Client: A lone tyrosine sits in a loop at this site, on a carrier domain-containing protein from Actinomycetes.

The target sequence is MPQHDTRPEPDHQRVEDTVLDLLAEILYVERDTVRSDTEFTAQGLDSILAVEYLAQVHEALGVKVTLEELHDLGTPGALAARVRQAPAGTGAGHGPHREGREGAV

The starting 77-residue minibinder is SSSVRKRWDAAAAKYGGDQDVIIRIILREVGEAELLDFIEDFYLRKIARSSSPGTRRRIRRRMRLFLRRIERLAAEQ

Backbone model:
């Protein structure tokens, strides 16, 4: 079975990349301007965009986070750590799946 | 308005990424017209501050999707 994964990525790096990618998209800024160690509010995330951001985080990573939690976490790095600690079994990857055809392969 | 924003912030503090729950709460408290005006004004201000035509198109598309989501949820109530 040929494999194309020449660069395996750890799950925690993938989570942080996703958290930052989504943040850049929500803020309408270039990916390289968002910082893992800078407060969400200092980067321009207001409550309207934050709700949308957290909805996208839930859809992509399976973790529900409230705005109060996001403010307590403070930074994208802390959010990524919070996501890695969440139980993965409750909804990981359940988003826009087609109905139940995953057993055939 | 500042009243809608205060209500949004309070609901978002509790329900965060569950956008539909937040929208339903605000719809019950202030009604569809006020919420639509609030969200539209928010996004129009972001569009006005953007200098890139591509970014303005992206923001406008997101605004339309958000407004349509509010309308759909209002029709369900």
């Amino acid at each position: 079975m040929p494999q194309h994964d020449t660069r395996p990525e750890p799950d925690h790096q993938r989570v942080e990349d996703t958290v930052l990618d989504l943040l850049a998209e929500i803020l309408y800024v270039e990916r390289d301007t968002v910082r893992s160690d800078t407060e969400f509010t200092a980067q321009g995330l207001d409550s309207i965009l934050a709700v949308e951001y957290l909805a996208q985080v839930h859809e992509a990573l399976g973790v529900k986070v409230t705005l109060e939690e996001l403010h307590d976490l403070g930074t994208p790095g802390a959010l990524a750590a919070r996501v890695r600690q969440a139980p993965a079994g409750t909804g990981a990857g359940h988003g826009p799946h087609r109905e139940g055809r995953e057993g055939a392969v | 308005s500042s009243s809608v924003r205060k209500r949004w912030d309070a609901a978002a503090a509790k329900y965060g990424g569950d956008q539909d729950v937040i929208i339903r709460i605000i719809l019950r408290e202030v009604g569809e017209a006020e919420l639509l005006d609030f969200i539209e004004d928010f996004y129009l201000r972001k569009i006005a501050r953007s200098s890139s035509p591509g970014t303005r198109r992206r923001i406008r598309r997101r605004m339309r999707l958000f407004l349509r989501r509010i309308e759909r949820l209002a029709a369900e109530q």

Consultant: All structures and binding effects here are computed, not measured. Each design mutates the incumbent, the best binder so far.

Client: What do R5E, Q19A and R58A do together? Arg5 hydrogen-bonds to target Ser47, Gln19 rests against Val51, and Arg58 grazes Glu25 and Tyr28.

Consultant: The design ranks worse. Ala58 meets target Tyr28, but Glu5 has no steady partner and Ala19 hardly reaches Val51. Those losses may outweigh the gain.

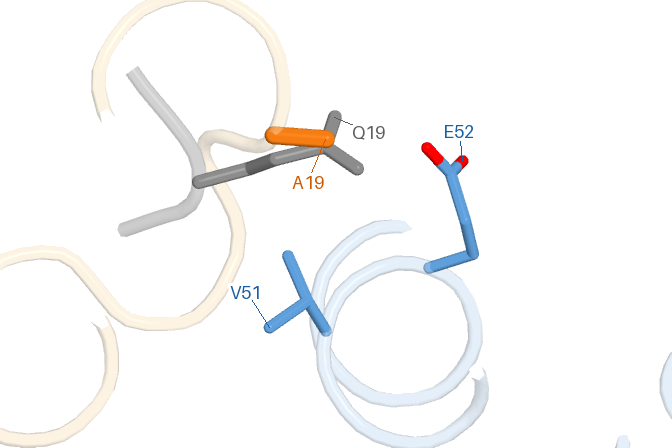
Q19A near target Val51 and Glu52, with the old side chain gray, the new orange and target residues blue. Only one of the repeated predictions is pictured each time, with dashes for its possible hydrogen bonds; only those that persist from model to model count as bonds in the text.

Client: And A13L, I22K and F38M? Ala13 skims target residues 66 to 68, Ile22 contacts Val51, and Phe38 contacts Ile48.

Consultant: They are predicted to be severely damaging, leaving no reliable pose. Placing lysine against a hydrophobic patch is one suspect among the three.

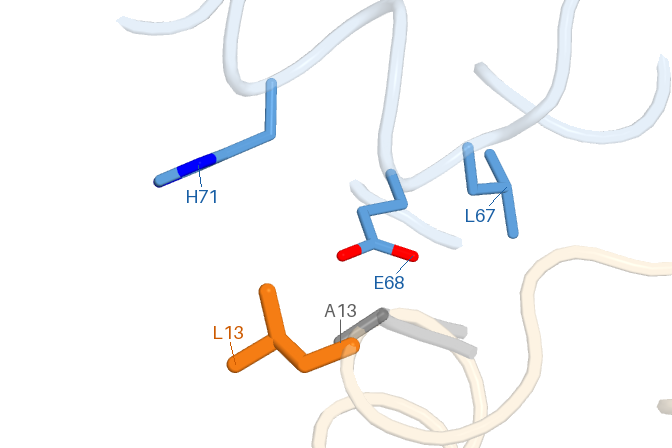
A13L with target Leu67, Glu68 and His71.

Client: What about D9L? In the first helix, Asp9 hydrogen-bonds to target Ser47.

Consultant: It is predicted to impair binding. Leucine still touches the serine but cannot hydrogen-bond to its hydroxyl, which probably explains the cost.

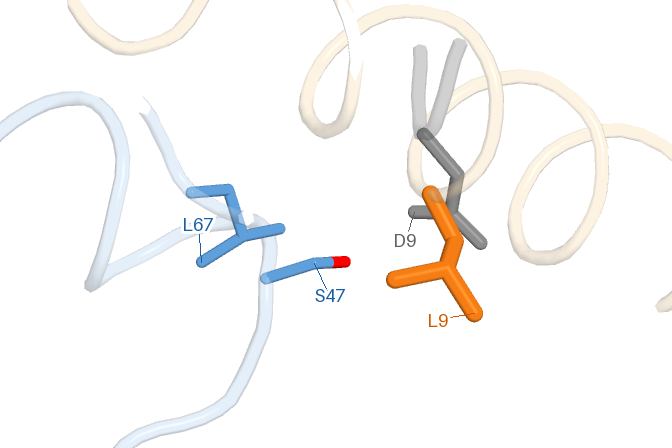
D9L with target Ser47 and Leu67.

Client: How about R5Y, Y43L and F66W? Arg5 and Tyr43 hydrogen-bond to target Ser47 and Glu52 respectively, while Phe66 brushes Ile48.

Consultant: This combination is predicted to bind worse. Tyr5 and Trp66 both lean on target Ile48, but both hydrogen bonds go, and binder Ala12 leaves Leu67. The added packing apparently cannot compensate.

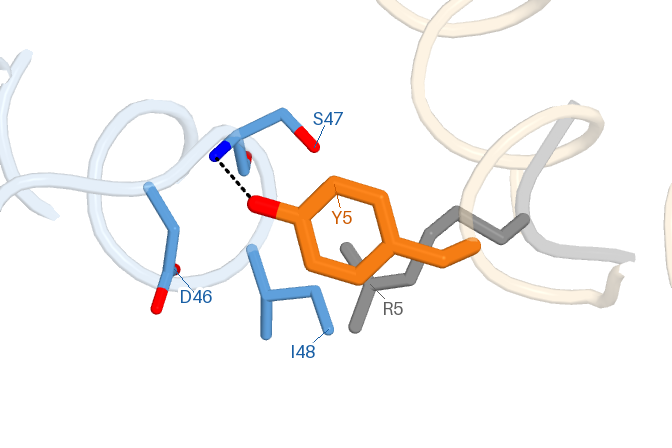
R5Y with target Asp46, Ser47 and Ile48.

Client: And A12I? Ala12 nestles against target Leu67, and their backbones share a hydrogen bond.

Consultant: The mutation is predicted to be deleterious. Ile12 keeps the packing without the bond, and binder Ile22 loses target Val51. Extra bulk may push the backbones apart.

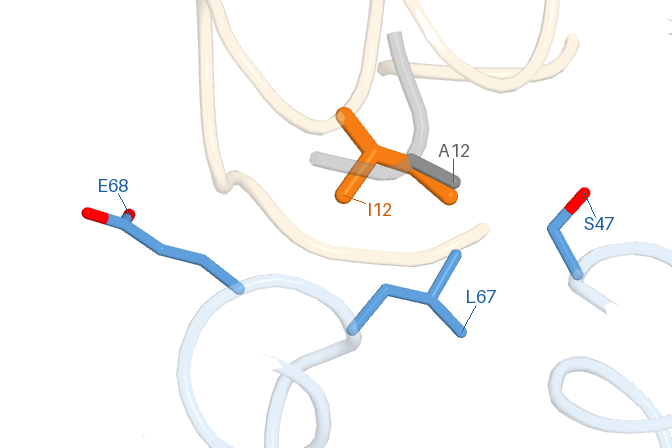
A12I with target Ser47, Leu67 and Glu68, the old binder overlaid on the new pose.

Client: What does G17F do? This loop glycine lightly touches target Val51, Leu54, Ala55 and Val65.

Consultant: It is predicted to be neutral, so the incumbent stays. The ring reaches target Leu54, Ala55, His58 and Lys64, but binder Ala12's backbone bond and Asp18's salt bridge to Lys64 disappear. Gains and losses seem to cancel.

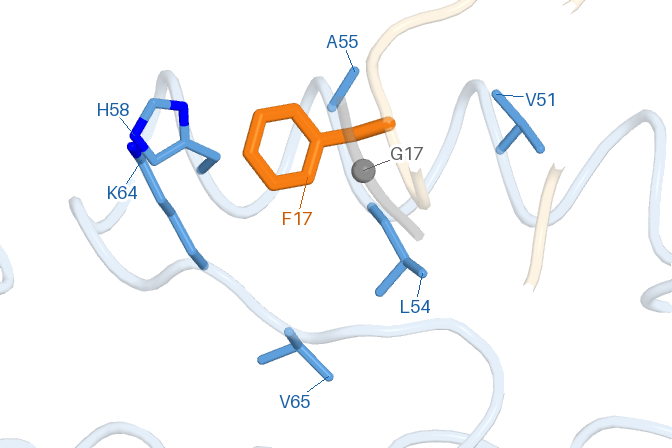
G17F with target Val51, Leu54, Ala55, His58, Lys64 and Val65.

Client: What about Y43R, in the third helix? Tyr43 hydrogen-bonds to target Glu52.

Consultant: It ranks far worse, with no trustworthy pose. Arginine could in principle pair with glutamate, and there are no contacts to explain the result.

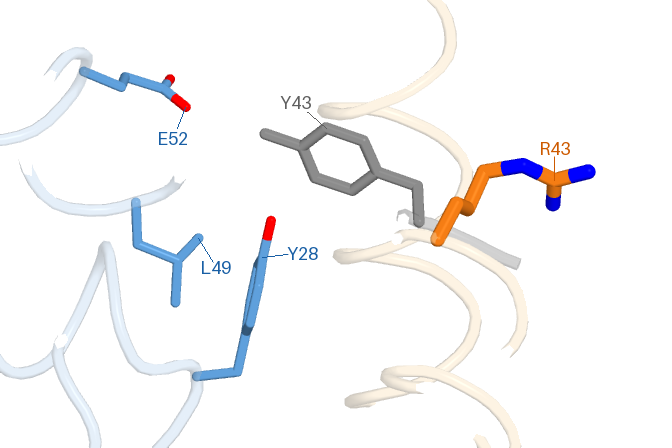
Y43R with target Tyr28, Leu49 and Glu52.

Client: And Q19E, I39K and R58G? Gln19 lies against target Val51, Ile39 against Ile48, and Arg58 just reaches Glu25 and Tyr28.

Consultant: Predicted binding is much worse. Glu19 sits near the like-charged target Glu52, Lys39 scarcely touches Ile48, and binder Trp8 loses Ser47. Repulsion and lost packing may both contribute.

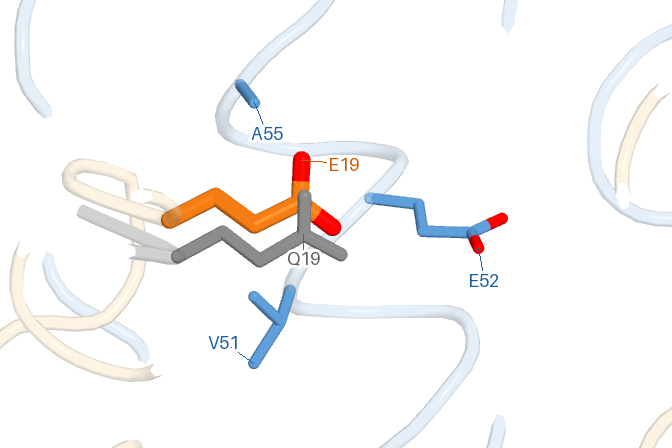
Q19E with target Val51, Glu52 and Ala55.

Client: How does R62M fare? From the fourth helix, Arg62 packs against target Tyr28 and Glu52, hydrogen-bonding to the first and salt-bridging to the second.

Consultant: It is predicted to be damaging. Methionine retains only the Tyr28 packing, and binder Ala12 loses Leu67. Arginine's polar tip appears to matter.

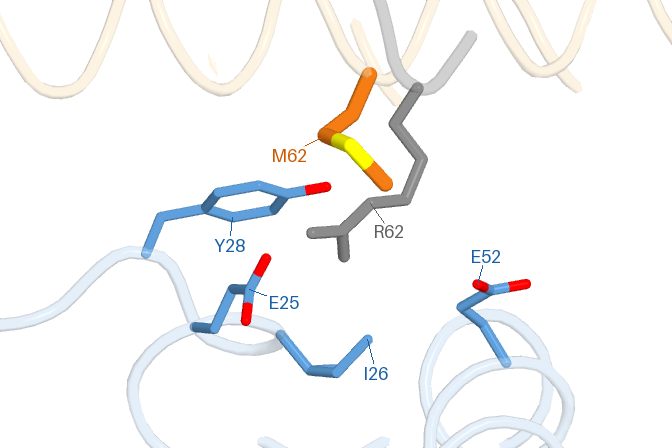
R62M with target Glu25, Ile26, Tyr28 and Glu52.

Client: What about Q19I? Gln19, in the second helix, contacts target Val51.

Consultant: It is predicted to be tolerated, without displacing the incumbent. Isoleucine touches target Val51 and Glu52, so glutamine's amide seems dispensable.

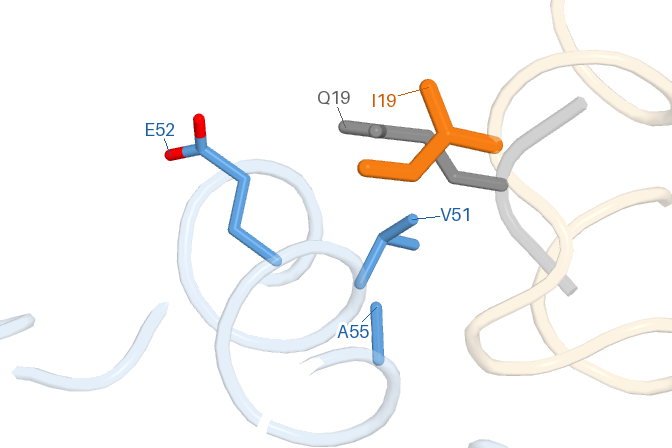
Q19I with target Val51, Glu52 and Ala55.

Client: And A12V, where alanine has its packing and backbone bond with target Leu67?

Consultant: Valine ranks worse. Like isoleucine, it keeps the packing but loses the bond, and binder Ile22 leaves target Val51. Both side chains branch close to the backbone, where room is probably scarce.

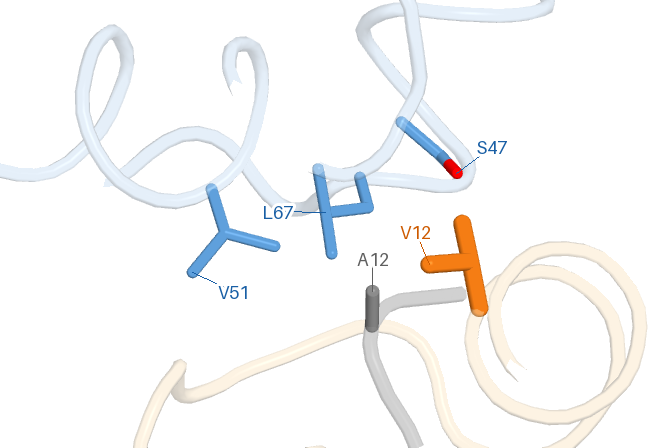
A12V with target Ser47, Val51 and Leu67.

Client: What of A13G, Y15R and G17K? Ala13 and Gly17 only graze the target, and Tyr15 has no steady contact.

Consultant: The set is predicted to impair binding. Lys17 reaches target Thr66, Arg15 finds no partner, and binder Ala12's backbone bond goes. Glycine may loosen the first helix, though its effect is not isolated.

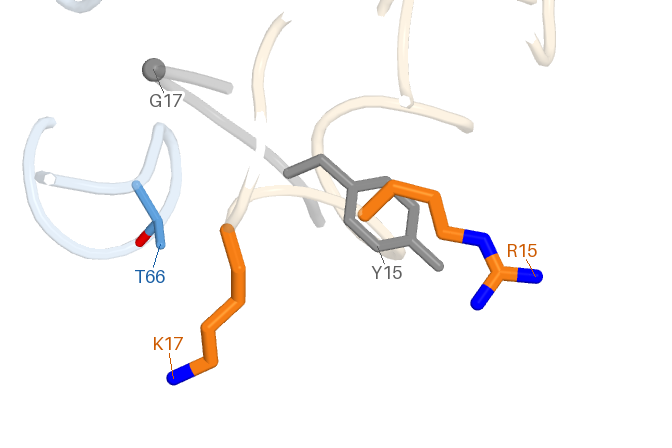
G17K and Y15R with target Thr66, the old binder overlaid on the new pose.

Client: How about Q19K, replacing the glutamine against target Val51?

Consultant: It is predicted to bind better and becomes the incumbent. Lysine keeps the Val51 contact and forms a salt bridge with target Glu52, which binder Arg62 relinquishes. A long stem with a positive tip seems to suit these hydrophobic and acidic neighbors.

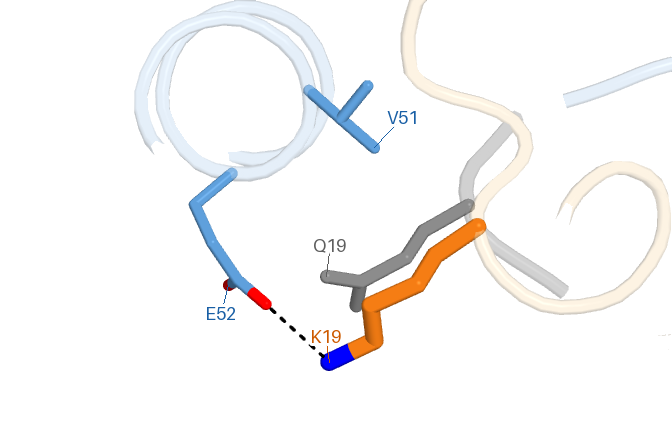
Q19K with target Val51 and Glu52.

Client: And A13M? In this incumbent, Ala13 shares a backbone hydrogen bond with target Glu68.

Consultant: The mutation is predicted to be beneficial and is carried forward with Lys19. Methionine lies across target Leu67 and Glu68, plausibly covering surface beyond alanine's reach.

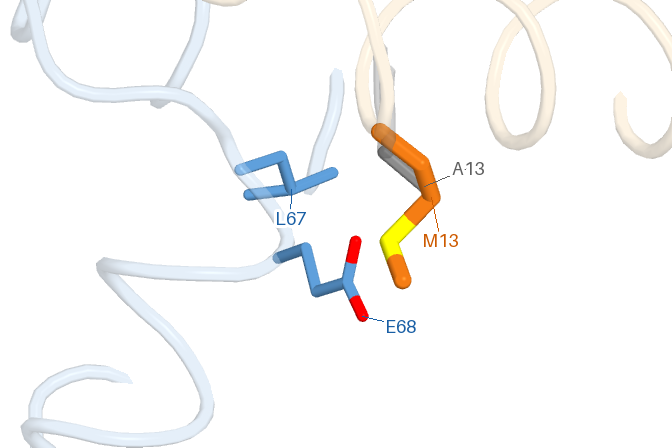
A13M with target Leu67 and Glu68.

Client: What does K19S do? Lys19 contacts target Val51 and pairs with Glu52.

Consultant: It ranks far worse. Serine hardly reaches either, and although binder Arg69 picks up Glu52, Ala12's backbone bond goes. Since isoleucine matched glutamine here, lost size probably matters alongside lost charge.

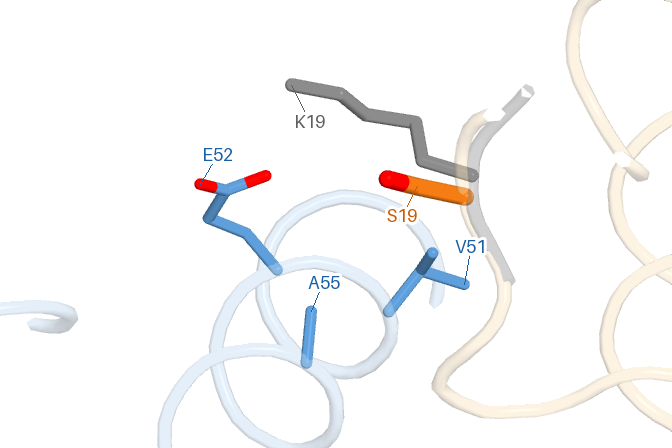
K19S with target Val51, Glu52 and Ala55.

Client: And K46M, T55V and I59M? Binder Lys46 salt-bridges to target Asp46 and touches Leu49, while Thr55 and Ile59 rest on Tyr28.

Consultant: Together they are predicted to improve binding and are kept. All three new side chains pack around target Tyr28, Met46 retains Leu49, and binder Arg5 takes over the Asp46 salt bridge. A more hydrophobic cradle likely suits the ring, but no single mutation can be credited.

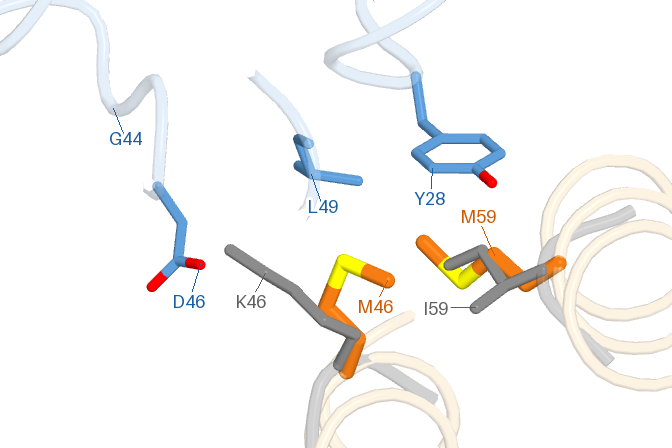
K46M and I59M with target Tyr28, Gly44, Asp46 and Leu49.

Client: Which design is best overall?

Consultant: The one carrying Q19K, A13M, K46M, T55V and I59M. It ranks far better than the start, with a confidently predicted interface.

Its sequence is SSSVRKRWDAAAMKYGGDKDVIIRIILREVGEAELLDFIEDFYLRMIARSSSPGVRRRMRRRMRLFLRRIERLAAEQ

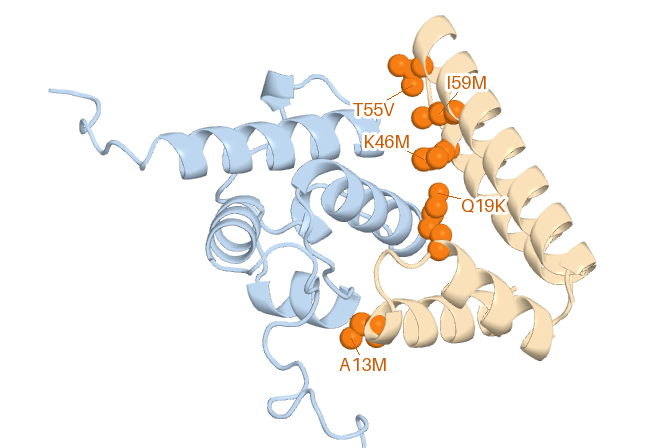
The final complex, target pale blue and binder pale orange, with mutated side chains as orange spheres.

Client: So what does this target want?

Consultant: The predictions favor hydrophobic binder residues at 46, 55 and 59 around target Tyr28, with Arg62 hydrogen-bonding to it. Target Ile48 and Val51 sit under nonpolar side chains, from binder Trp8, Ile22, Phe38, Ile39 and Phe42 between them. Target Ser47 takes polar partners, binder Asp9 and Arg5. Target Leu67 suits a small alanine at 12 beside a longer methionine at 13, while Val51 and Glu52 suit lysine at 19.

The predictions disfavor branching at 12, leucine at 9, arginine replacing Tyr43, methionine at 62 and a short side chain at 19. Acid at 19 and lysine at 22 or 39 also look risky, though these appear only in combinations.